# Substitutions in a minibinder against a hemerythrin domain-containing protein

The target is a hemerythrin domain-containing protein from Actinomycetes: MLTPEGTHTMPEQPHDNPFADPDRVRAVGEHLLRVHGDLRRELATALSGVDDVIARLATEPAGPGEAAQGRSLAQHCLTVCDALEQHHSGEDGALGPLERLFPQLGPAVERIRAEHRTVAADLARVRELAASLDDDGVDAERVRDELATLTAGIERHFAYEERELLPAMGVTVP

The starting minibinder is: DRDRPLDETFREIAREFFKFFFYIFQDFAGFLRRRRLFAAFRGDDGGGFDRDDDKDFREIFSFFADFFDDFADALL

Modelled complex:
């Protein structure tokens, strides 16, 4: 008796490979897009919070409430930096397997790794300055400028990943 | 009762897919752990947030389980 499943060897094409099921691959791409959206939102929220601190300092003398607000905003900035670092750490782990499974993605994988190093440098600057928000907002405008630089860099980086990876995963980019 | 050697290429492919899904799962799990902190910073209590997270987690877990079942079926 012949059963196709009982004698089936590993397929050599993606649609015949049970491990590269198109629905599984698409679900991964959709999770990537969701994670990017949430990280974009959190970064924008942190930047808005720093803008609020700057505006308040321009109209009111510093007081005890401003110190507590500064500590909370500093913690928010650091938490966003942690989230971005952890996301890129997970991606870096996945990029090796991805490149080995799909060698044509090699140039994209190389560029993504390099962009992760650039983002890491931007994150280091934000972390260094975020402590100043706890010091009565001494460098709030400089924190705002570094957050804006990070935000622009992250947007270019996420857009590149989405353009280069999501179509291969069967996800339509809006 | 599978004593004949399996195709080494098949095992390599399965190993790379397992690593890939493992790191994606870690990435998502790490982000889920931080969403409570992000909600606190925004003043949200995470109502709709929790439900969307549960759906995404179940989807990732389902793909791991399906992958593991397919892997086991191919080897056993």
């Amino acid at each position: 008796m012949l059963t196709p499943e009982g004698t089936h060897t590993m397929p050599e094409q993606p649609h015949d490979n049970p491990f590269a099921d198109p629905d599984r691959v698409r679900a991964v791409g959709e999770h990537l897009l969701r994670v990017h959206g949430d990280l974009r939102r959190e970064l924008a929220t942190a930047l808005s919070g720093v803008d609020d601190v700057i505006a308040r300092l321009a109209t009111e003398p510093a007081g005890p409430g401003e110190a507590a607000q500064g500590r909370s905003l500093a913690q928010h900035c650091l938490t966003v930096c942690d989230a971005l670092e952890q996301h890129h750490s997970g991606e870096d782990g996945a990029l090796g397997p991805l490149e080995r499974l799909f060698p044509q993605l090699g140039p994209a994988v190389e560029r993504i790794r390099a962009e992760h190093r650039t983002v890491a440098a931007d994150l280091a600057r934000v972390r260094e300055l975020a402590a100043s928000l706890d010091d009565d907002g001494v460098d709030a405008e400089r924190v705002r400028d570094e957050l804006a630089t990070l935000t622009a860099g992250i947007e270019r980086h996420f857009a590149y990943e989405e353009r280069e990876l999501l179509p291969a995963m069967g996800v339509t980019v809006p | 009762d599978r004593d004949r050697p399996l195709d080494e290429t098949f095992r390599e492919i399965a190993r790379e897919f397992f690593k890939f899904f493992f790191y994606i799962f870690q990435d998502f799990a790490g982000f889920l752990r931080r969403r409570r902190l992000f909600a606190a910073f925004r003043g949200d209590d995470g109502g709709g947030f929790d439900r969307d997270d549960d759906k995404d987690f179940r989807e990732i877990f389902s793909f791991f389980a399906d992958f593991f079942d397919d892997f086991a079926d191919a080897l056993l």

Every structure here is a computed model, and every binding outcome is a prediction rather than a measurement.

1. The variant with p.Asp27His and p.Phe38Tyr is predicted to be strongly affinity-lowering. In the starting binder, Asp27 hydrogen-bonds to target His87, while Phe38 rests on target Glu42, Thr79, Val80 and Ala83. The variant cannot be placed reliably on the target, so we cannot tell which substitution does the harm. The starting design remains our parent sequence, meaning the best so far.

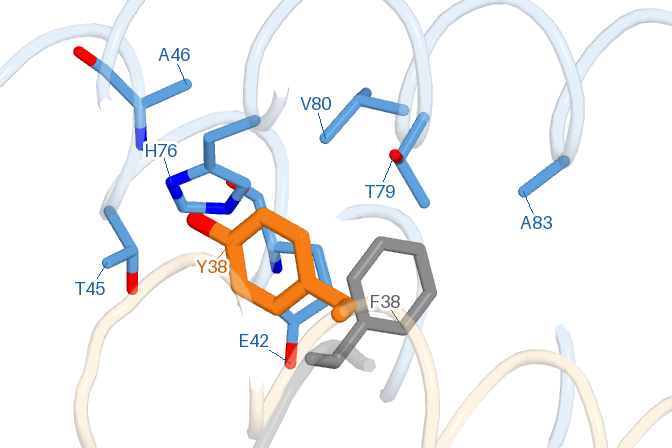
Here p.Phe38Tyr is laid onto the earlier pose near target Glu42, Thr79, Val80 and Ala83, with the old side chain gray, the new one orange and target residues blue. Only one of the repeated predictions is pictured each time, with dashes for its possible hydrogen bonds; the text follows the consensus of the predictions, so the two can differ.

2. If p.Phe10Glu and p.Phe41Met are made, binding is likely to be better. Both lie in the binder's first helix. Glu10 gives up the contact with target Phe19, while Met41 keeps the contacts with target Gln75, His76 and Thr79. Flexible methionine may fit that surface more easily, though the contacts do not clearly explain the gain. Both substitutions enter the parent sequence.

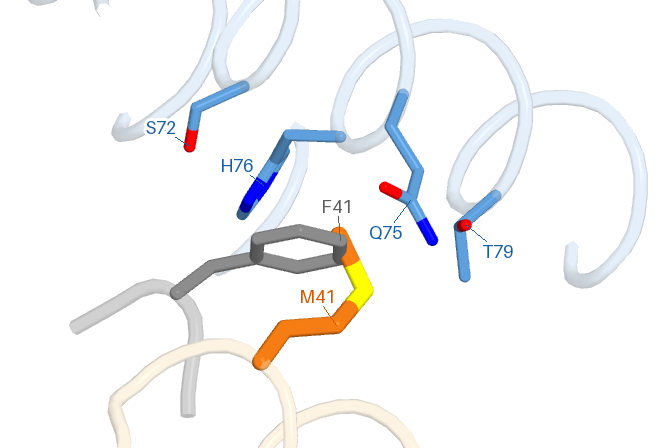
Substitution p.Phe41Met is shown beside target Gln75, His76 and Thr79.

3. A note on p.Phe17Leu, p.Phe21Tyr, p.Phe28Thr and p.Phe71Asn: together they weaken predicted affinity. Leu17 stays on target Phe19 and Leu101, but Tyr21 loses target Val28, and Asn71 only grazes target Phe19. Thr28 adds a hydrogen bond to target His31, which perhaps cannot repay the lost nonpolar packing. We keep the parent sequence.

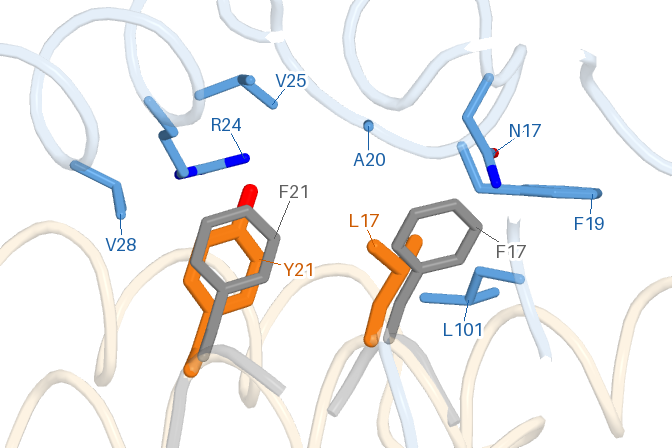
Substitutions p.Phe17Leu and p.Phe21Tyr appear with target Phe19, Arg24, Val28 and Leu101.

4. Built from the parent sequence, the variant with p.Ala14Ser, p.Asp66Pro and p.Asp70Trp is the weaker binder in the model. Ser14 lets go of target Phe19. In the second helix, Trp70 trades a salt bridge with target Arg24 for contacts with target Asp16, Pro18 and Phe19, and the binder shifts. The lost charge pair may matter, as may a proline straining the helix. We set this variant aside.

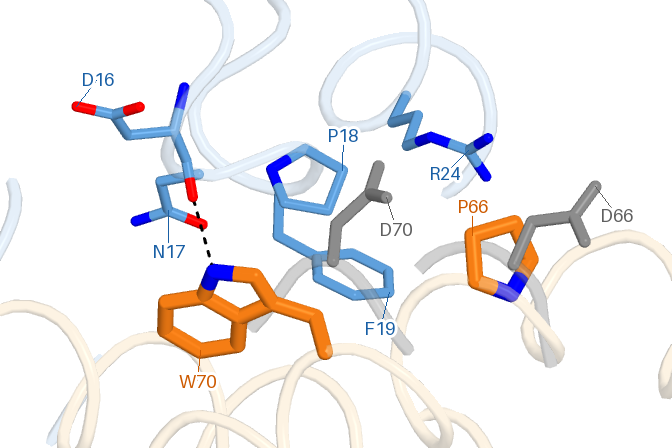
Substitutions p.Asp70Trp and p.Asp66Pro are drawn with target Asp16, Pro18, Phe19 and Arg24.

5. The combination of p.Asp7Glu, p.Ile13Leu, p.Asp27Glu and p.Phe38Ile is predicted to be sharply affinity-lowering. Binder positions 7 and 13 make little contact either way. Asp27 hydrogen-bonds to target His31 and His87, but the longer Glu27 holds only His87. Ile38 retains just target Thr79 from the phenylalanine's broad footprint, and binder Leu37 and Met41 both lose that threonine. This end of the helix seems to loosen, and nothing is carried forward.

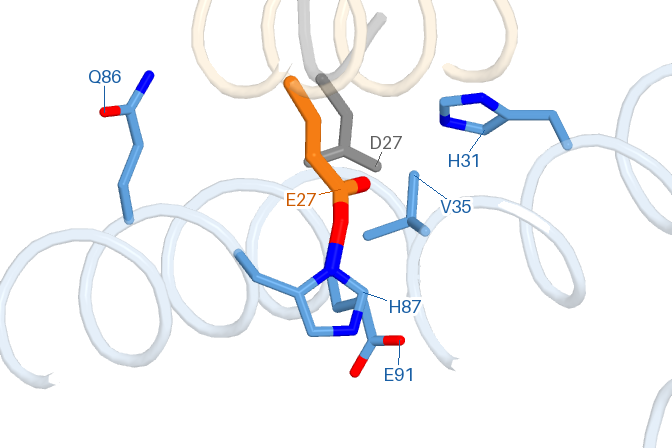
Substitution p.Asp27Glu is shown with target His31 and His87.

6. If we make p.Glu16Trp, p.Phe31Leu and p.Phe63Met, binding is expected to be poorer. Trp16 lies on target Pro97 but cannot reproduce the glutamate's salt bridge with target Arg100. Leu31 loses target Val35, and Met63 loses target Arg24. The binder shifts and its Glu12 picks up Arg100, apparently without making up the difference. The parent sequence stands.

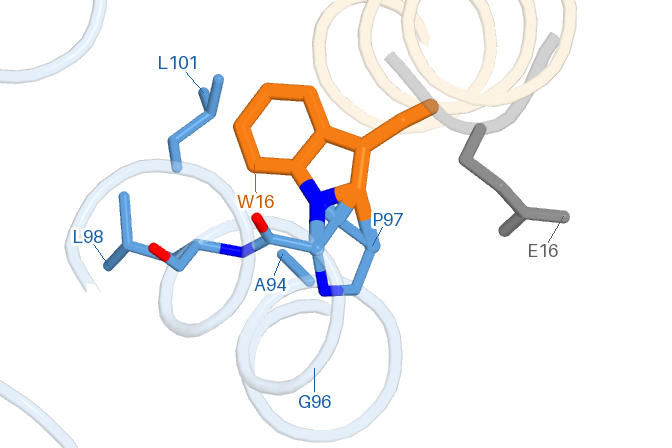
Substitution p.Glu16Trp appears near target Pro97 and Leu101, with the old binder laid onto the new pose.

7. Consider p.Leu6Ala, p.Glu10Val, p.Asp27Ser and p.Phe38Gln, which greatly weaken predicted affinity. Binder positions 6 and 10 have little contact to lose. Serine, however, removes the charge facing target His31 and His87, and glutamine puts a polar group where a ring covers target Val80 and Ala83. These are the likelier causes, but no dependable complex emerges to check them. The parent sequence is unchanged.

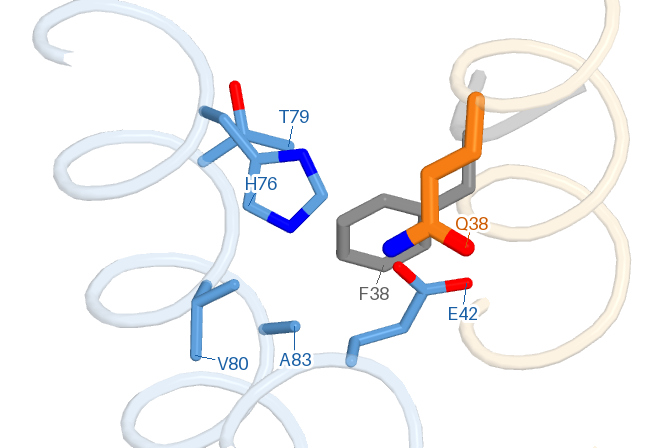
Substitution p.Phe38Gln is laid onto the earlier pose beside target Glu42, Thr79, Val80 and Ala83.

8. The variant with p.Glu16Tyr, p.Asp27Thr, p.Phe31Trp and p.Phe63Glu is, by prediction, a far weaker binder than the parent sequence. It removes the acids that pair with target Arg100 and His87, enlarges the ring over target Val35, and puts a charge where a ring meets target Arg24 and Ala27. Its position on the target is too uncertain to apportion blame, and we discard it.

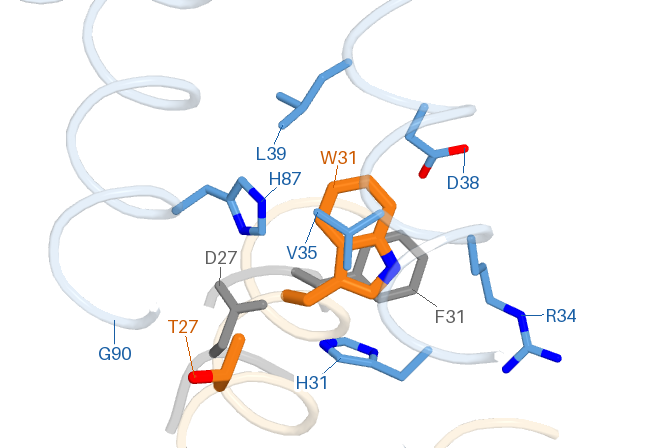
Substitutions p.Phe31Trp and p.Asp27Thr are laid onto the earlier pose near target His31, Val35, Asp38 and His87.

9. The variant with p.Ile13Met, p.Phe28Tyr and p.Phe38Tyr is modelled as affinity-lowering. Met13 reaches target Asn17 and Phe19, while Tyr28 draws back from target His31. Tyr38 hydrogen-bonds to target Glu42 but leaves Val80 and Ala83, suggesting that the ring's nonpolar contacts are worth more. The binder also shifts, separating its Glu16 from target Leu101. We stay with the parent sequence.

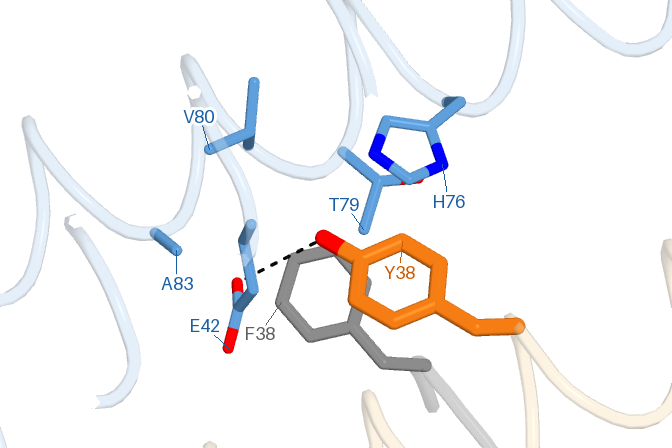
Substitution p.Phe38Tyr is shown with target Glu42, His76, Thr79, Val80 and Ala83.

10. If p.Asp7Gln, p.Ala14Leu, p.Phe20Trp and p.Arg34Thr are made, binding is likely to be much poorer. Gln7 stays clear of the target, and Thr34 keeps target Ala83. Leu14 scarcely reaches target Phe19, where alanine sits snugly. Trp20 keeps target Val28 and Ala94 but exchanges Leu98 for Pro97 and Leu101. Extra bulk at these two positions may explain why the binder shifts. None is retained.

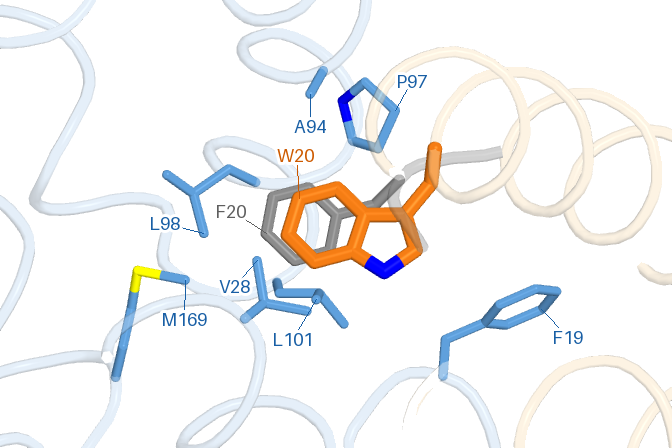
Substitution p.Phe20Trp appears among target Val28, Ala94, Pro97, Leu98 and Leu101.

11. As for p.Asp7Leu, p.Glu16Arg, p.Phe17Gln and p.Ile24Leu, they severely weaken predicted affinity. Binder position 7 has no lasting contact, and Leu24 reshapes a side chain that meets target Val28. Arg16 could repel target Arg100, while Gln17 brings a polar amide to target Phe19 and Leu101. With no trustworthy arrangement of the complex, these remain inferences. The parent sequence stays.

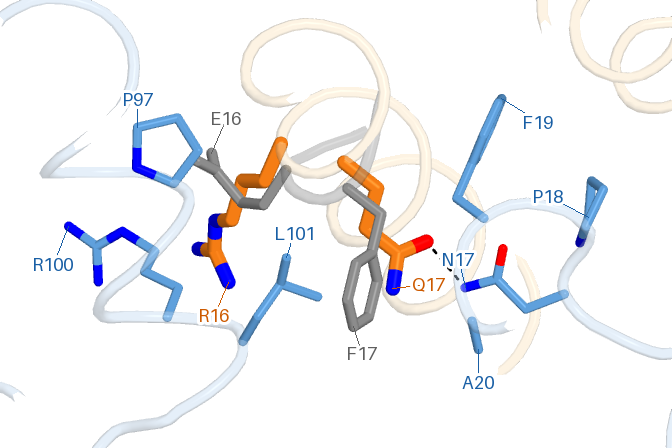
Substitutions p.Phe17Gln and p.Glu16Arg are drawn with target Phe19, Arg100 and Leu101.

12. Starting again from the parent sequence, p.Leu37Ile, p.Phe38Glu, p.Phe63Val and p.Phe71Ala give the weaker predicted binder. Ile37 loses target Thr79, and Val63 loses target Arg24, although Ala71 still meets target Phe19. Glu38 forfeits the ring's packing and sits near target Glu42, where like charges probably repel. We leave this variant behind.

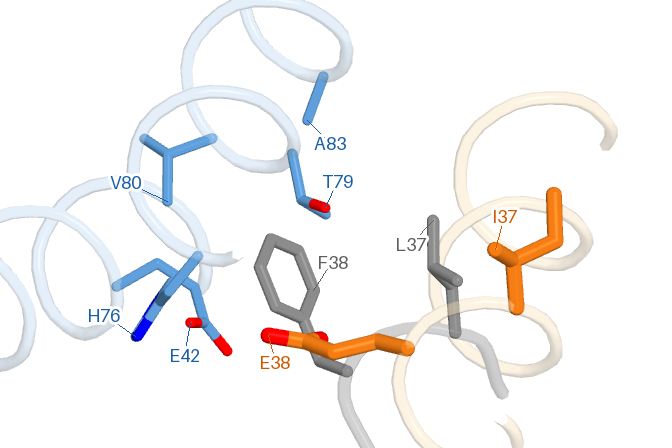
Substitutions p.Phe38Glu and p.Leu37Ile are shown near target Glu42, His76 and Thr79.

13. The pair p.Phe31Tyr and p.Phe67Ala is predicted to be roughly affinity-preserving. Tyr31 covers target Arg34, Val35 and Asp38 just as phenylalanine does. Ala67 still meets target Arg24 and also touches Phe19, so a large ring seems dispensable there. Without a clear gain, we keep the parent sequence.

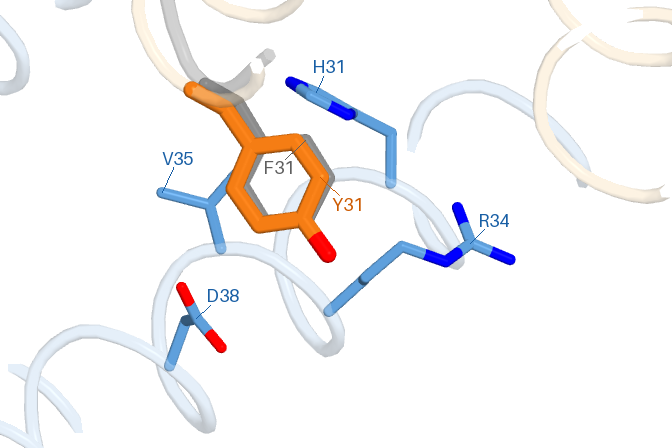
Substitution p.Phe31Tyr appears beside target Arg34, Val35 and Asp38.

14. If we make p.Phe31Tyr, p.Arg34Asn and p.Phe63Ile, binding is expected to be better. This time Tyr31 hydrogen-bonds to target Asp38 and also reaches His31. Asn34 keeps target Ala83, Ile63 keeps target Arg24, and binder Asp53 gains a salt bridge with target Arg34. The hydrogen bond may help, but tyrosine brings no clear gain in variant 13, so we cannot credit it alone. All three join the parent sequence.

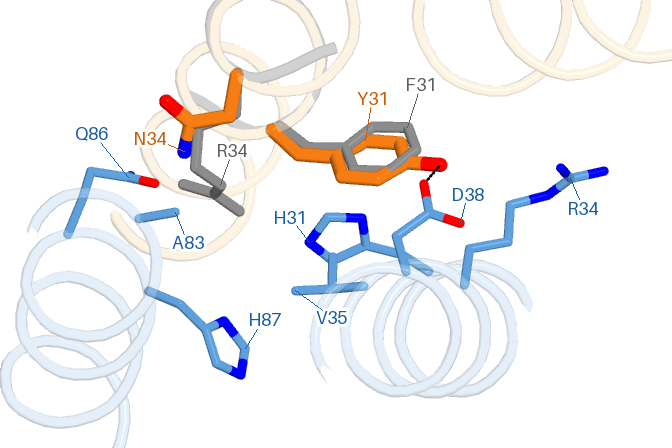
Substitutions p.Phe31Tyr and p.Arg34Asn are drawn with target His31, Asp38, Ala83 and Gln86.

15. Note p.Glu10Lys, p.Glu12Lys, p.Tyr23Val and p.Phe28Val: they weaken modelled affinity. Lys10 loses a backbone hydrogen bond with target Asn17, and Lys12 remains unengaged. Val23 still lies on target Gly93 and Ala94, and Val28 on target His31. Between them, however, binder Asp27 loses target His87, so the larger rings may help seat this stretch of helix. The parent sequence is retained.

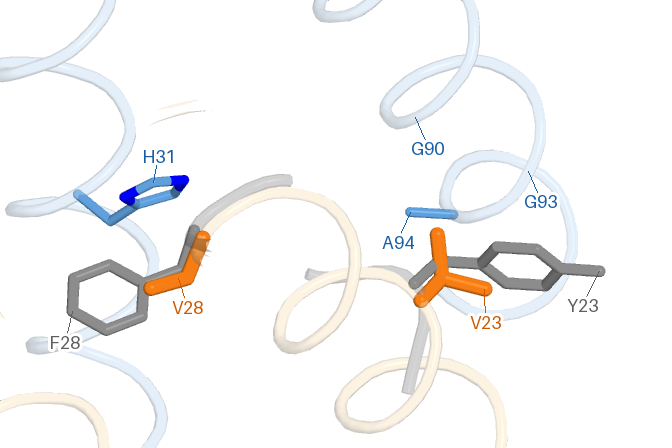
Substitutions p.Tyr23Val and p.Phe28Val are shown with target His31, Gly90, Gly93 and Ala94.

16. The variant with p.Asp56Glu, p.Ile60Thr, p.Phe67Ala and p.Phe71Leu is predicted to be a stronger binder than the parent sequence. All four lie in the second helix. Glu56 preserves the salt bridge with target Arg34, which Thr60 just brushes. Ala67 keeps target Arg24, and Leu71 keeps target Phe19. Binder Phe64 now meets target Ala27 and His31, perhaps because smaller neighbors let the helix settle. All four are carried forward.

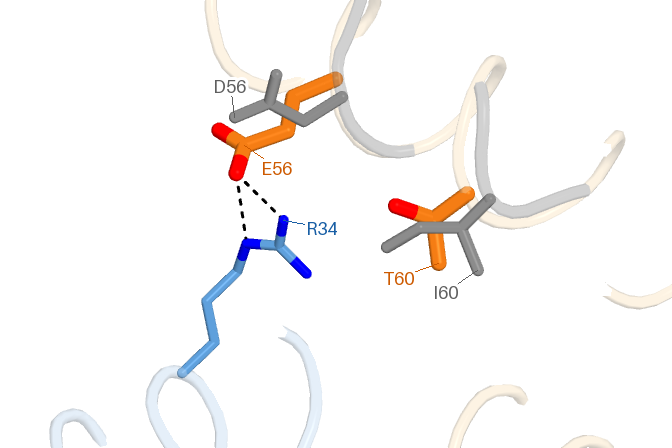
Substitutions p.Asp56Glu and p.Ile60Thr appear with target Arg34.

The best design overall combines the substitutions of variants 2, 14 and 16. Its modelled interface is confident, and its predicted binding is far better than the starting design's.

Its sequence is: DRDRPLDETEREIAREFFKFFFYIFQDFAGYLRNRRLFAAMRGDDGGGFDRDDDKEFRETFSIFADAFDDLADALL

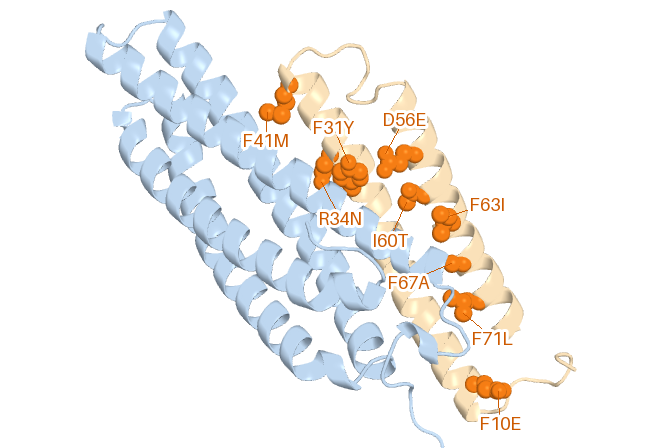
The final complex has the target in pale blue, the binder in pale orange and the side chains that differ from the start as orange spheres.

So what does this target want? Substitutions always come in groups here, so each preference is an inference. Along the binder's first helix, the predictions favor nonpolar packing: Ala14 and Phe17 on target Phe19, Phe20 on target Val28, Ala94 and Leu98, Phe21 on target Val28, and Phe28 on target His31. Farther along, they favor Phe38 over target Thr79, Val80 and Ala83, with Met41 beside it.

Among polar contacts, they favor the short acid Asp27 between target His31 and His87, Glu16 opposite target Arg100, and Tyr31 reaching target Asp38. In the second helix, they favor acids at 56 and 70, facing target Arg34 and Arg24, and accept smaller nonpolar side chains at 63, 67 and 71.

The predictions argue against replacing binder Asp27, Phe38, Glu16 or Phe28, since every variant that does so fares worse. They also discourage extra bulk at binder positions 14 and 20, like charges facing target Arg100 or Glu42, and giving up nonpolar packing to gain a hydrogen bond.